Designing a minibinder for a charged site on arsenate reductase

A protein surface crowded with arginines is an awkward thing to grip. Their long, positively charged side chains are flexible and well solvated, so a binder must compensate for the water it displaces. Arsenate reductase from Paracoccaceae posed this problem to a minibinder of 63 residues and three helices. All structures and binding effects described here were computed, not measured.

Target sequence: MTTIWHHPNCTTSRRVLQMLQDGGETPEVIDYRNDPPDRETLRQWIADAGLTVRQALRRRNTPFDDLGLGDPDLTDDQLLDSVLAHPILLERPFVRTSLGTRLCRPPERVIEIMANPPARPAQDGDPPA

Starting binder sequence: QPRYPYYLTEEDIEDLIDDYGSPEAVLRMLRFMARNAPEDEREWLRYMYRRVLEYMRARRRAQ

Computed backbone of the complex, before any changes:
Amino acid sequence: MTTIWHHPNCTTSRRVLQMLQDGGETPEVIDYRNDPPDRETLRQWIADAGLTVRQALRRRNTPFDDLGLGDPDLTDDQLLDSVLAHPILLERPFVRTSLGTRLCRPPERVIEIMANPPARPAQDGDPPA
Amino acid sequence: QPRYPYYLTEEDIEDLIDDYGSPEAVLRMLRFMARNAPEDEREWLRYMYRRVLEYMRARRRAQ
């Protein structure tokens, strides 16, 4: 079972969804802005992706600054309260498969959790073919 | 729905730059992808490339 927390007008989110579909998956697509996950689910996916709650927040074109969320003294629960009130604050897209959970930025991160991944571009530090 | 295409906003371009680390890295990745893509994807990738270049030029003019 593959699930994506998707934003249909976000290029990164669309590319990740396309990569999953090209890999033969039919993911469950959650429009997290209109159908947000609950607190327990948010906490679980963020932790499983290896992130702090703060690392899972989006600043660009959100109320992040207006809400003062840059304050380092805010707790994870206070940050999650803001995400539940304003789901656009959640960075996107999160993807969960049977192989794991990732925040797929850049989109190629999704390759790490696909059963039938496409070839990825060679990166600095990769061994020669 | 089409494979990739929708209008790239300035937000999208800024997201790409953040995701890959620099405009130059985005351009390099787009060239790599275009080399290996089917024709219809290649047209979309060339559009993205042009939009990143336009963004870079607009920023230089604003300086």
């Amino acid at each position: 079972m593959t699930t994506i927390w998707h934003h249909p007008n976000c290029t990164t989110s669309r590319r990740v969804l396309q990569m999953l579909q090209d890999g033969g998956e039919t993911p469950e697509v959650i429009d997290y802005r209109n159908d947000p996950p609950d607190r327990e689910t948010l906490r679980q996916w963020i932790a499983d992706a290896g992130l702090t709650v703060r690392q899972a927040l989006r600043r660009r074109n959100t109320p992040f600054d207006d809400l003062g969320l840059g304050d380092p003294d805010l707790t994870d629960d206070q940050l999650l309260d803001s995400v539940l009130a304003h789901p656009i604050l959640l960075e996107r897209p999160f993807v969960r498969t049977s192989l794991g959970t990732r925040l797929c930025r850049p989109p190629e991160r999704v390759i790490e959790i696909m059963a039938n991944p496409p070839a990825r571009p060679a990166q600095d530090g990769d061994p020669p073919a | 729905q089409p494979r990739y295409p929708y209008y790239l906003t300035e937000e999208d371009i800024e997201d790409l730059i953040d995701d890959y680390g620099s405009p130059e890295a985005v351009l390099r990745m787009l060239r790599f992808m275009a080399r290996n893509a089917p024709e219809d994807e290649r047209e979309w990738l060339r559009y993205m490339y042009r939009r990143v270049l336009e963004y870079m030029r607009a920023r230089r003019r604003a300086q």

In the starting model, acidic side chains on the binder's first helix met the target's loop residues Arg58, Arg60, Arg92 and Arg105. Each round introduced mutations into the best binder so far, called the reference, and compared the result with it.

In round 1, the binder bearing P5R, D12E, F32R and M48L was predicted to fall far short of the reference. Binder Asp12, in the first helix, had hydrogen bonded to target Thr11, including its backbone. The longer glutamate may have spoiled that geometry, but with several mutations and no reliable model of the complex, the cause remained open.

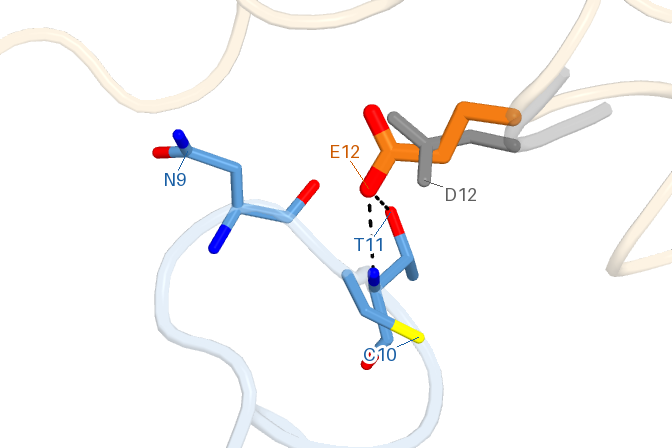
D12E is shown with the old side chain in gray, the new one in orange, and target Asn9, Cys10 and Thr11 in blue. Here and below, any dashes link polar atoms that lie close in one sampled model; the text goes by what most predictions agree on, which may be fewer bonds.

The bottom line on round 2, with P2D, L8F, D12N and Y20L, was far poorer predicted binding. No dependable binding arrangement emerged. Binder Tyr20 had hydrogen bonded to target Arg15 and Glu108, which a leucine side chain cannot do. Binder Asp12 and Leu8, both against target Thr11, changed too and could have shared the blame.

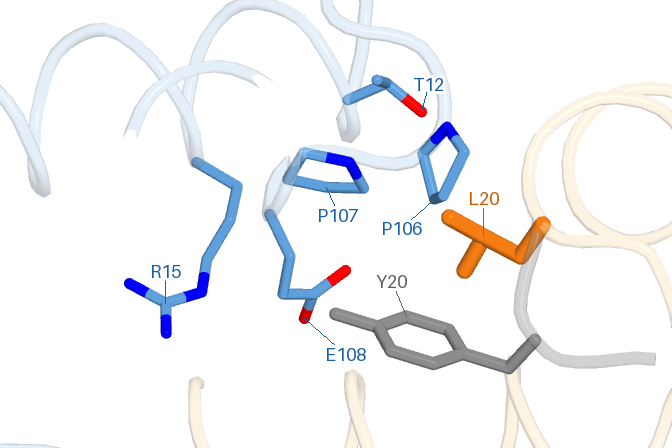
Y20L is shown with target Arg15, Pro106 and Glu108.

As the modelling saw it, round 3's T9S, E14L, F32R and M33L were a gain for binding. Binder Leu14 still lay against target Arg60, though without the glutamate's salt bridge. In the second helix, Arg32 rested on target Gln123 where phenylalanine had met Pro121, and binder Leu33 kept only slight contact with target Arg15. These contacts did not readily explain the gain. The variant became the reference.

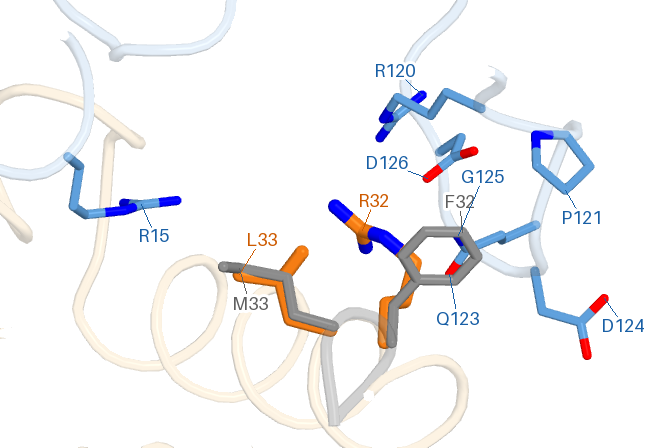
F32R and M33L are shown with target Arg15, Pro121 and Gln123.

In round 4, the Y4D and E11A changes sharply decreased the binder's predicted affinity, and it could not be placed with confidence. Binder Glu11 had formed salt bridges with target Arg58 and Arg92 and a hydrogen bond with Asn61. Alanine offers neither charge nor reach, a likely cause, although binder Tyr4 also gave up the ring that had leaned on target Arg15.

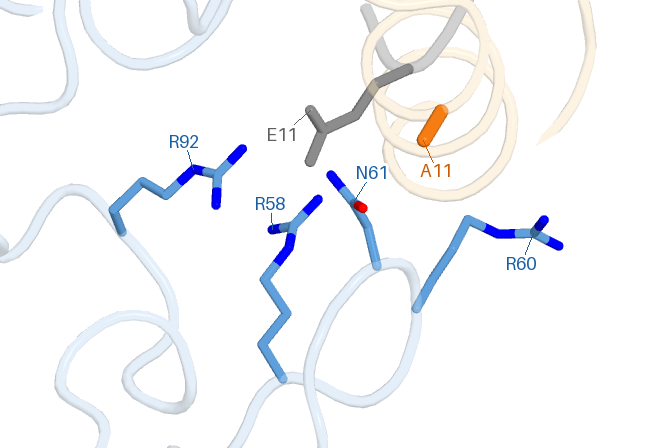
E11A is shown with target Arg58, Arg60, Asn61 and Arg92.

The L8I, E43R, M48E and R59E variant of round 5 was predicted to bind better and became the reference. In the third helix, Glu48 formed a salt bridge with target Arg15, where methionine had made no lasting contact. This pairing may have outweighed a lighter touch of binder residue 8 on target Thr11, and the loss of binder Tyr4's packing and Tyr20's hydrogen bond with target Arg15. Binder positions 43 and 59 stayed off the interface.

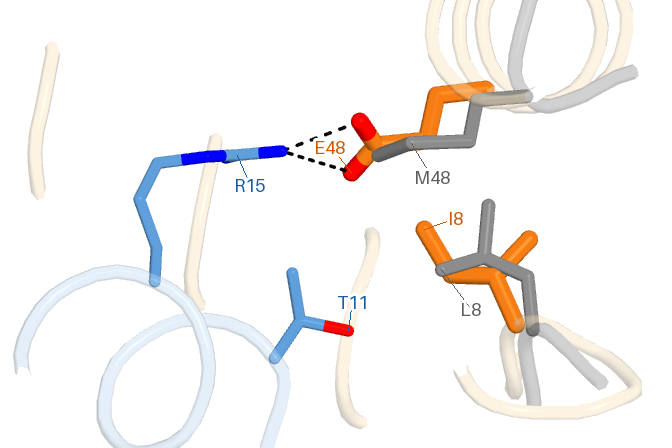
M48E and L8I are shown with target Thr11 and Arg15.

In round 6, the binder bearing D19L and R42M performed like the reference in the predictions and was not kept. Binder Asp19 had hydrogen bonded to target Thr12 and paired with Arg105. The leucine instead packed against target Leu103 and Arg105 with the binder docked differently, so the tie did not show that leucine suited the original arrangement.

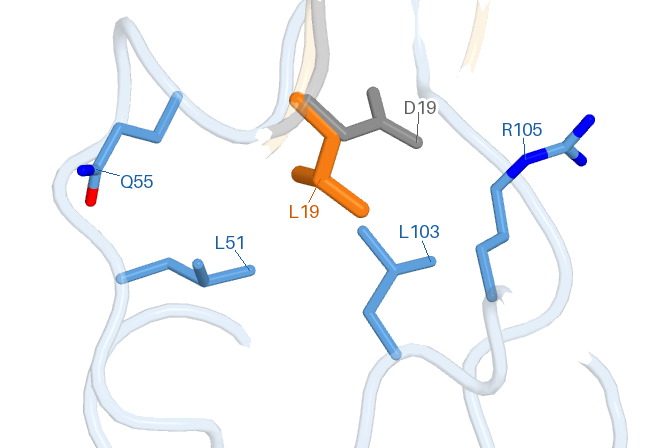
D19L is shown with target Leu103 and Arg105, the old binder laid onto the new pose.

For L14R and D19P in round 7, the predicted verdict was far poorer binding, with no trustworthy complex. Proline removed the charge facing target Arg105 and may have distorted the first helix. Binder Arg14, meanwhile, put a positive charge where leucine had touched target Arg60. Either could have been costly.

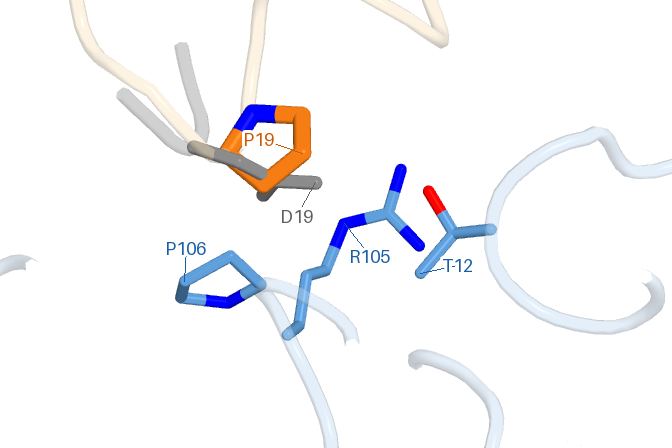
D19P is shown with target Thr12, Arg105 and Pro106.

Judging by the predictions, R3E and A37Y in round 8 were a loss for binding. Arg3, in the binder's opening loop, had lain against target Gln18 and paired with Asp22. Glutamate held neither contact, plausibly because like charges repel, and binder Tyr37 only grazed target Met19 and Asp22.

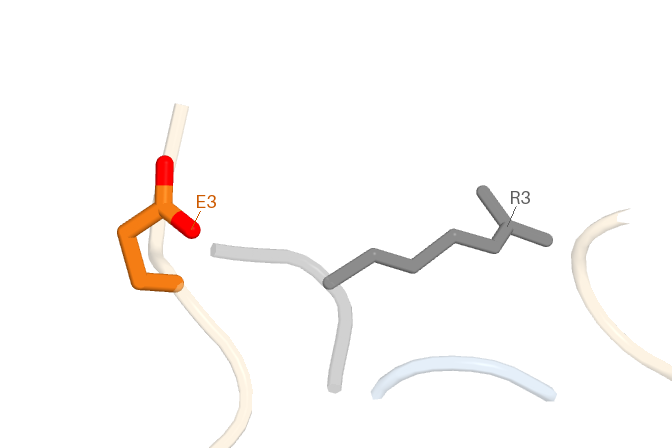
R3E is shown with the old binder laid onto the new pose and no target residue close enough to draw.

In round 9, R3S, I8P, R32Y and L33M together decreased computed affinity. Binder Ser3 lost the link to target Asp22, and binder Tyr32 lost the salt bridge that arginine had by now formed with target Glu108. Binder Met33 packed against target Arg15, but the binder shifted and its Pro5 stopped packing on target Arg14. The missing charge pairs offered a plausible explanation.

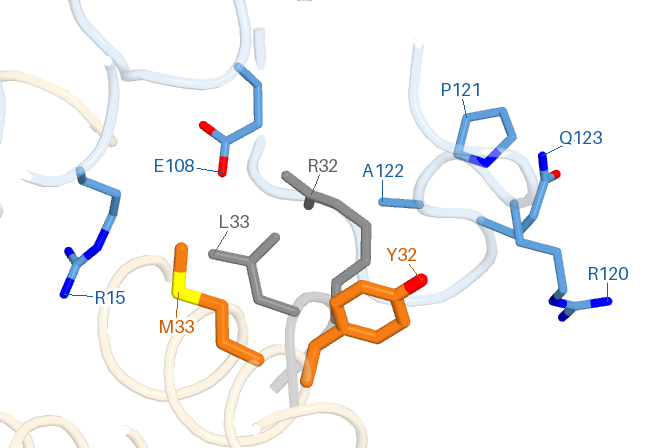
R32Y and L33M are shown with target Arg15, Glu108, Arg120 and Pro121.

The P5Y and D15Q variant of round 10 was expected to bind far worse, and its position on the target was uncertain. Binder Asp15 had bridged to target Arg58, Arg60 and Arg105, and neutral glutamine cannot balance such a cluster. Replacing binder Pro5, which had rested on target Arg14, may have added to the damage.

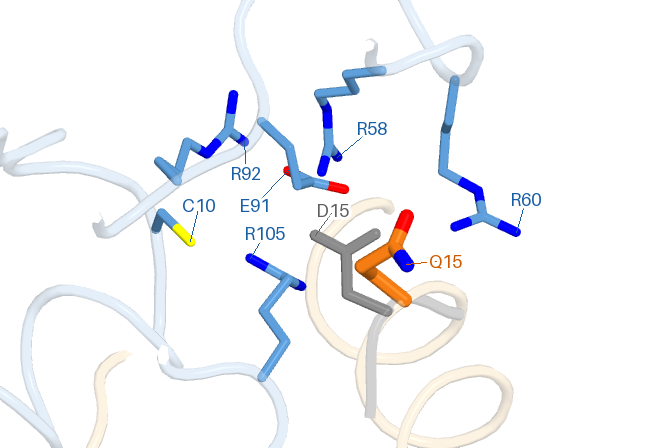
D15Q is shown with target Arg58, Arg60, Arg92 and Arg105, the variant laid onto the earlier pose.

In round 11, the binder bearing L16M and N36G was predicted to outperform the reference, and it took over that role. Binder residue 16, in the first helix, only brushed target Arg15 before and after, while binder residue 36, in the second, made no steady contact. The contacts left this gain unexplained.

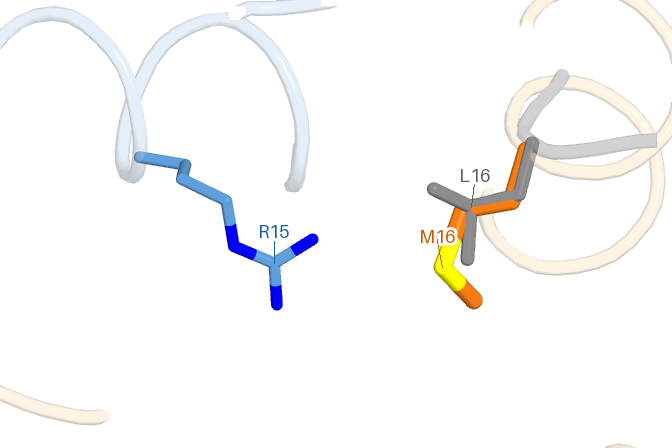
L16M is shown with target Arg15.

The upshot of R3N and D18Y in round 12 was far poorer modelled binding. Binder Asn3 lost the salt bridge to target Asp22, and binder Tyr18 lost the one to target Arg60. Target Arg92 also switched partners, from binder Glu11 to Asp15. Removing charge pairs in separate parts of the interface probably compounded the harm.

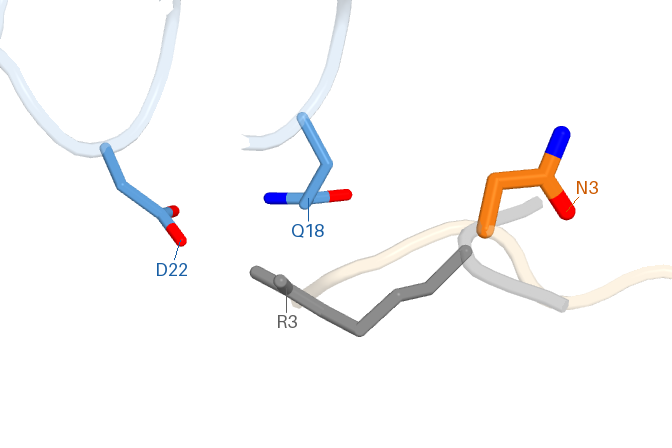
R3N is shown with target Gln18 and Asp22.

By the computed account, round 13's D18H, Y20R, M29R and R32F were a large loss for binding. Binder Arg20 and Arg29 both paired with target Glu108, and the latter also with Asp126. However, the binder shifted, its Tyr20 ring no longer covered target Pro106 and Pro107, and the salt bridges from its positions 18 and 32 disappeared. New charge pairs apparently could not replace the earlier fit.

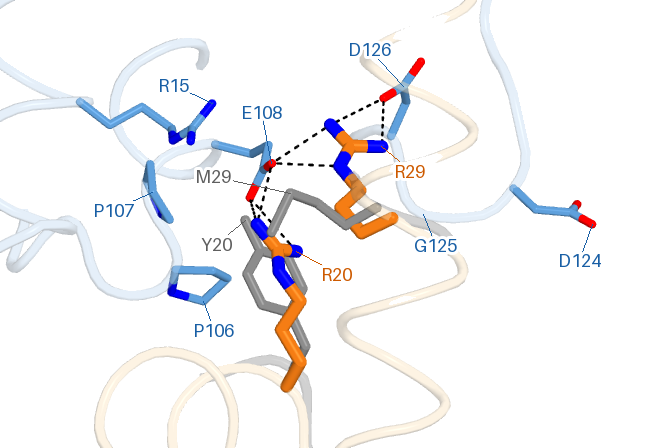
Y20R and M29R are shown with target Pro106, Pro107, Glu108 and Asp126.

In round 14, the Q1N, E11H, R32I and R35M changes greatly decreased predicted affinity. Binder His11 still touched target Arg60 and Asn61 but lacked the salt bridges to Arg58 and Arg92, and the neighbouring binder Asp12 let go of target Thr11. This suggested that packing alone was insufficient at position 11, though binder Ile32 also forfeited the pairing with target Glu108.

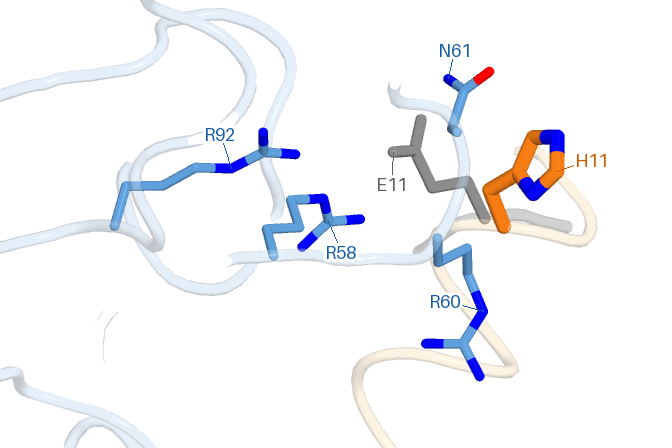
E11H is shown with target Arg58, Arg60, Asn61 and Arg92.

The P2S and E39P variant of round 15 was predicted to bind about equally, so the reference stayed. Binder Ser2 kept the hydrogen bond to target Arg14, understandably, since it came from the backbone. Binder position 39 made no steady contact, while binder Leu33 lost its packing on target Arg15 without evident cost.

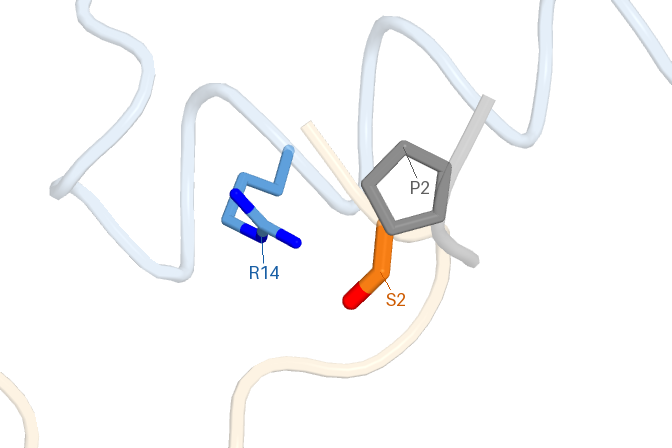
P2S is shown with target Arg14.

In round 16, the binder bearing P2R, P5R, L14E and R43P underperformed the reference in the predictions. Binder Glu14 regained its salt bridge to target Arg60, but the new arginines lost the prolines' contacts with target Arg14, perhaps through charge repulsion. Binder Tyr6 settled against that arginine instead. A restored salt bridge was thus no guarantee of a better design.

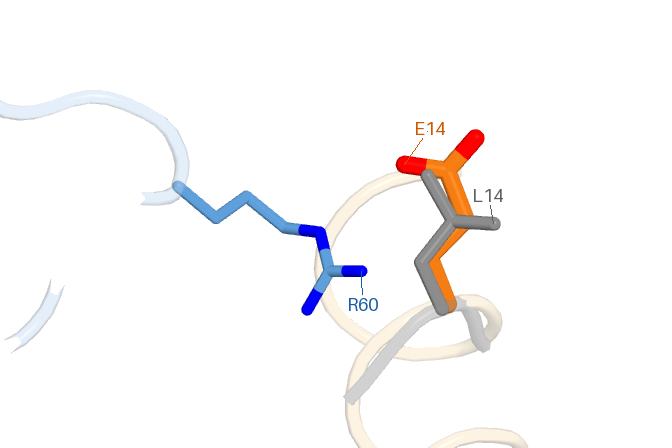
L14E is shown with target Arg60.

The bottom line on P2S and W44Q in round 17 was essentially unaffected predicted binding, and the reference stood. This time binder Ser2 lost the hydrogen bond to target Arg14, and binder Arg3 and Pro5 no longer packed on target Gln18 and Arg14, suggesting some latitude in these loop contacts. Binder position 44 remained off the interface.

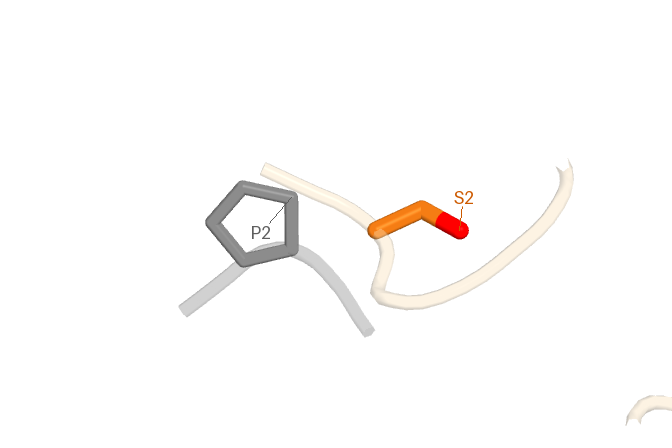
P2S is shown with the old binder laid onto the new pose and no target residue near enough to draw.

The best design overall was the reference from round 11, carrying L8I, T9S, E14L, L16M, F32R, M33L, N36G, E43R, M48E and R59E. It was predicted to bind far better than the starting binder, through a confidently modelled interface.

Final binder sequence: QPRYPYYISEEDILDMIDDYGSPEAVLRMLRRLARGAPEDERRWLRYEYRRVLEYMRAERRAQ

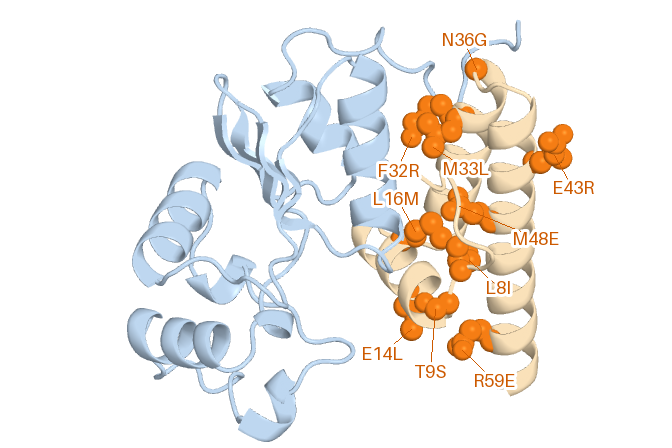
The final complex is shown with the target in pale blue, the binder in pale orange, and side chains that differ from the start as orange spheres.

The predictions favored, above all, an acidic first helix. Binder Glu11, Asp15, Asp18 and Asp19 met the target's arginine cluster, while the short binder Asp12 hydrogen bonded to target Thr11. Binder Tyr20 supplied a ring for target Pro106 and Pro107 and a hydroxyl for Glu108, and leucine sufficed at binder position 14. Around this core, the favored design matched charges locally, with binder Arg3, Arg32 and Glu48 facing target Asp22, Glu108 and Arg15, respectively.

The predictions argued against removing the binder's charge at positions 3, 11, 15 or 18, replacing its Asp12 or Tyr20, putting proline at position 19, or adding arginines beside the target's own. Because mutations always came in groups, each of these preferences remained an inference about a single position.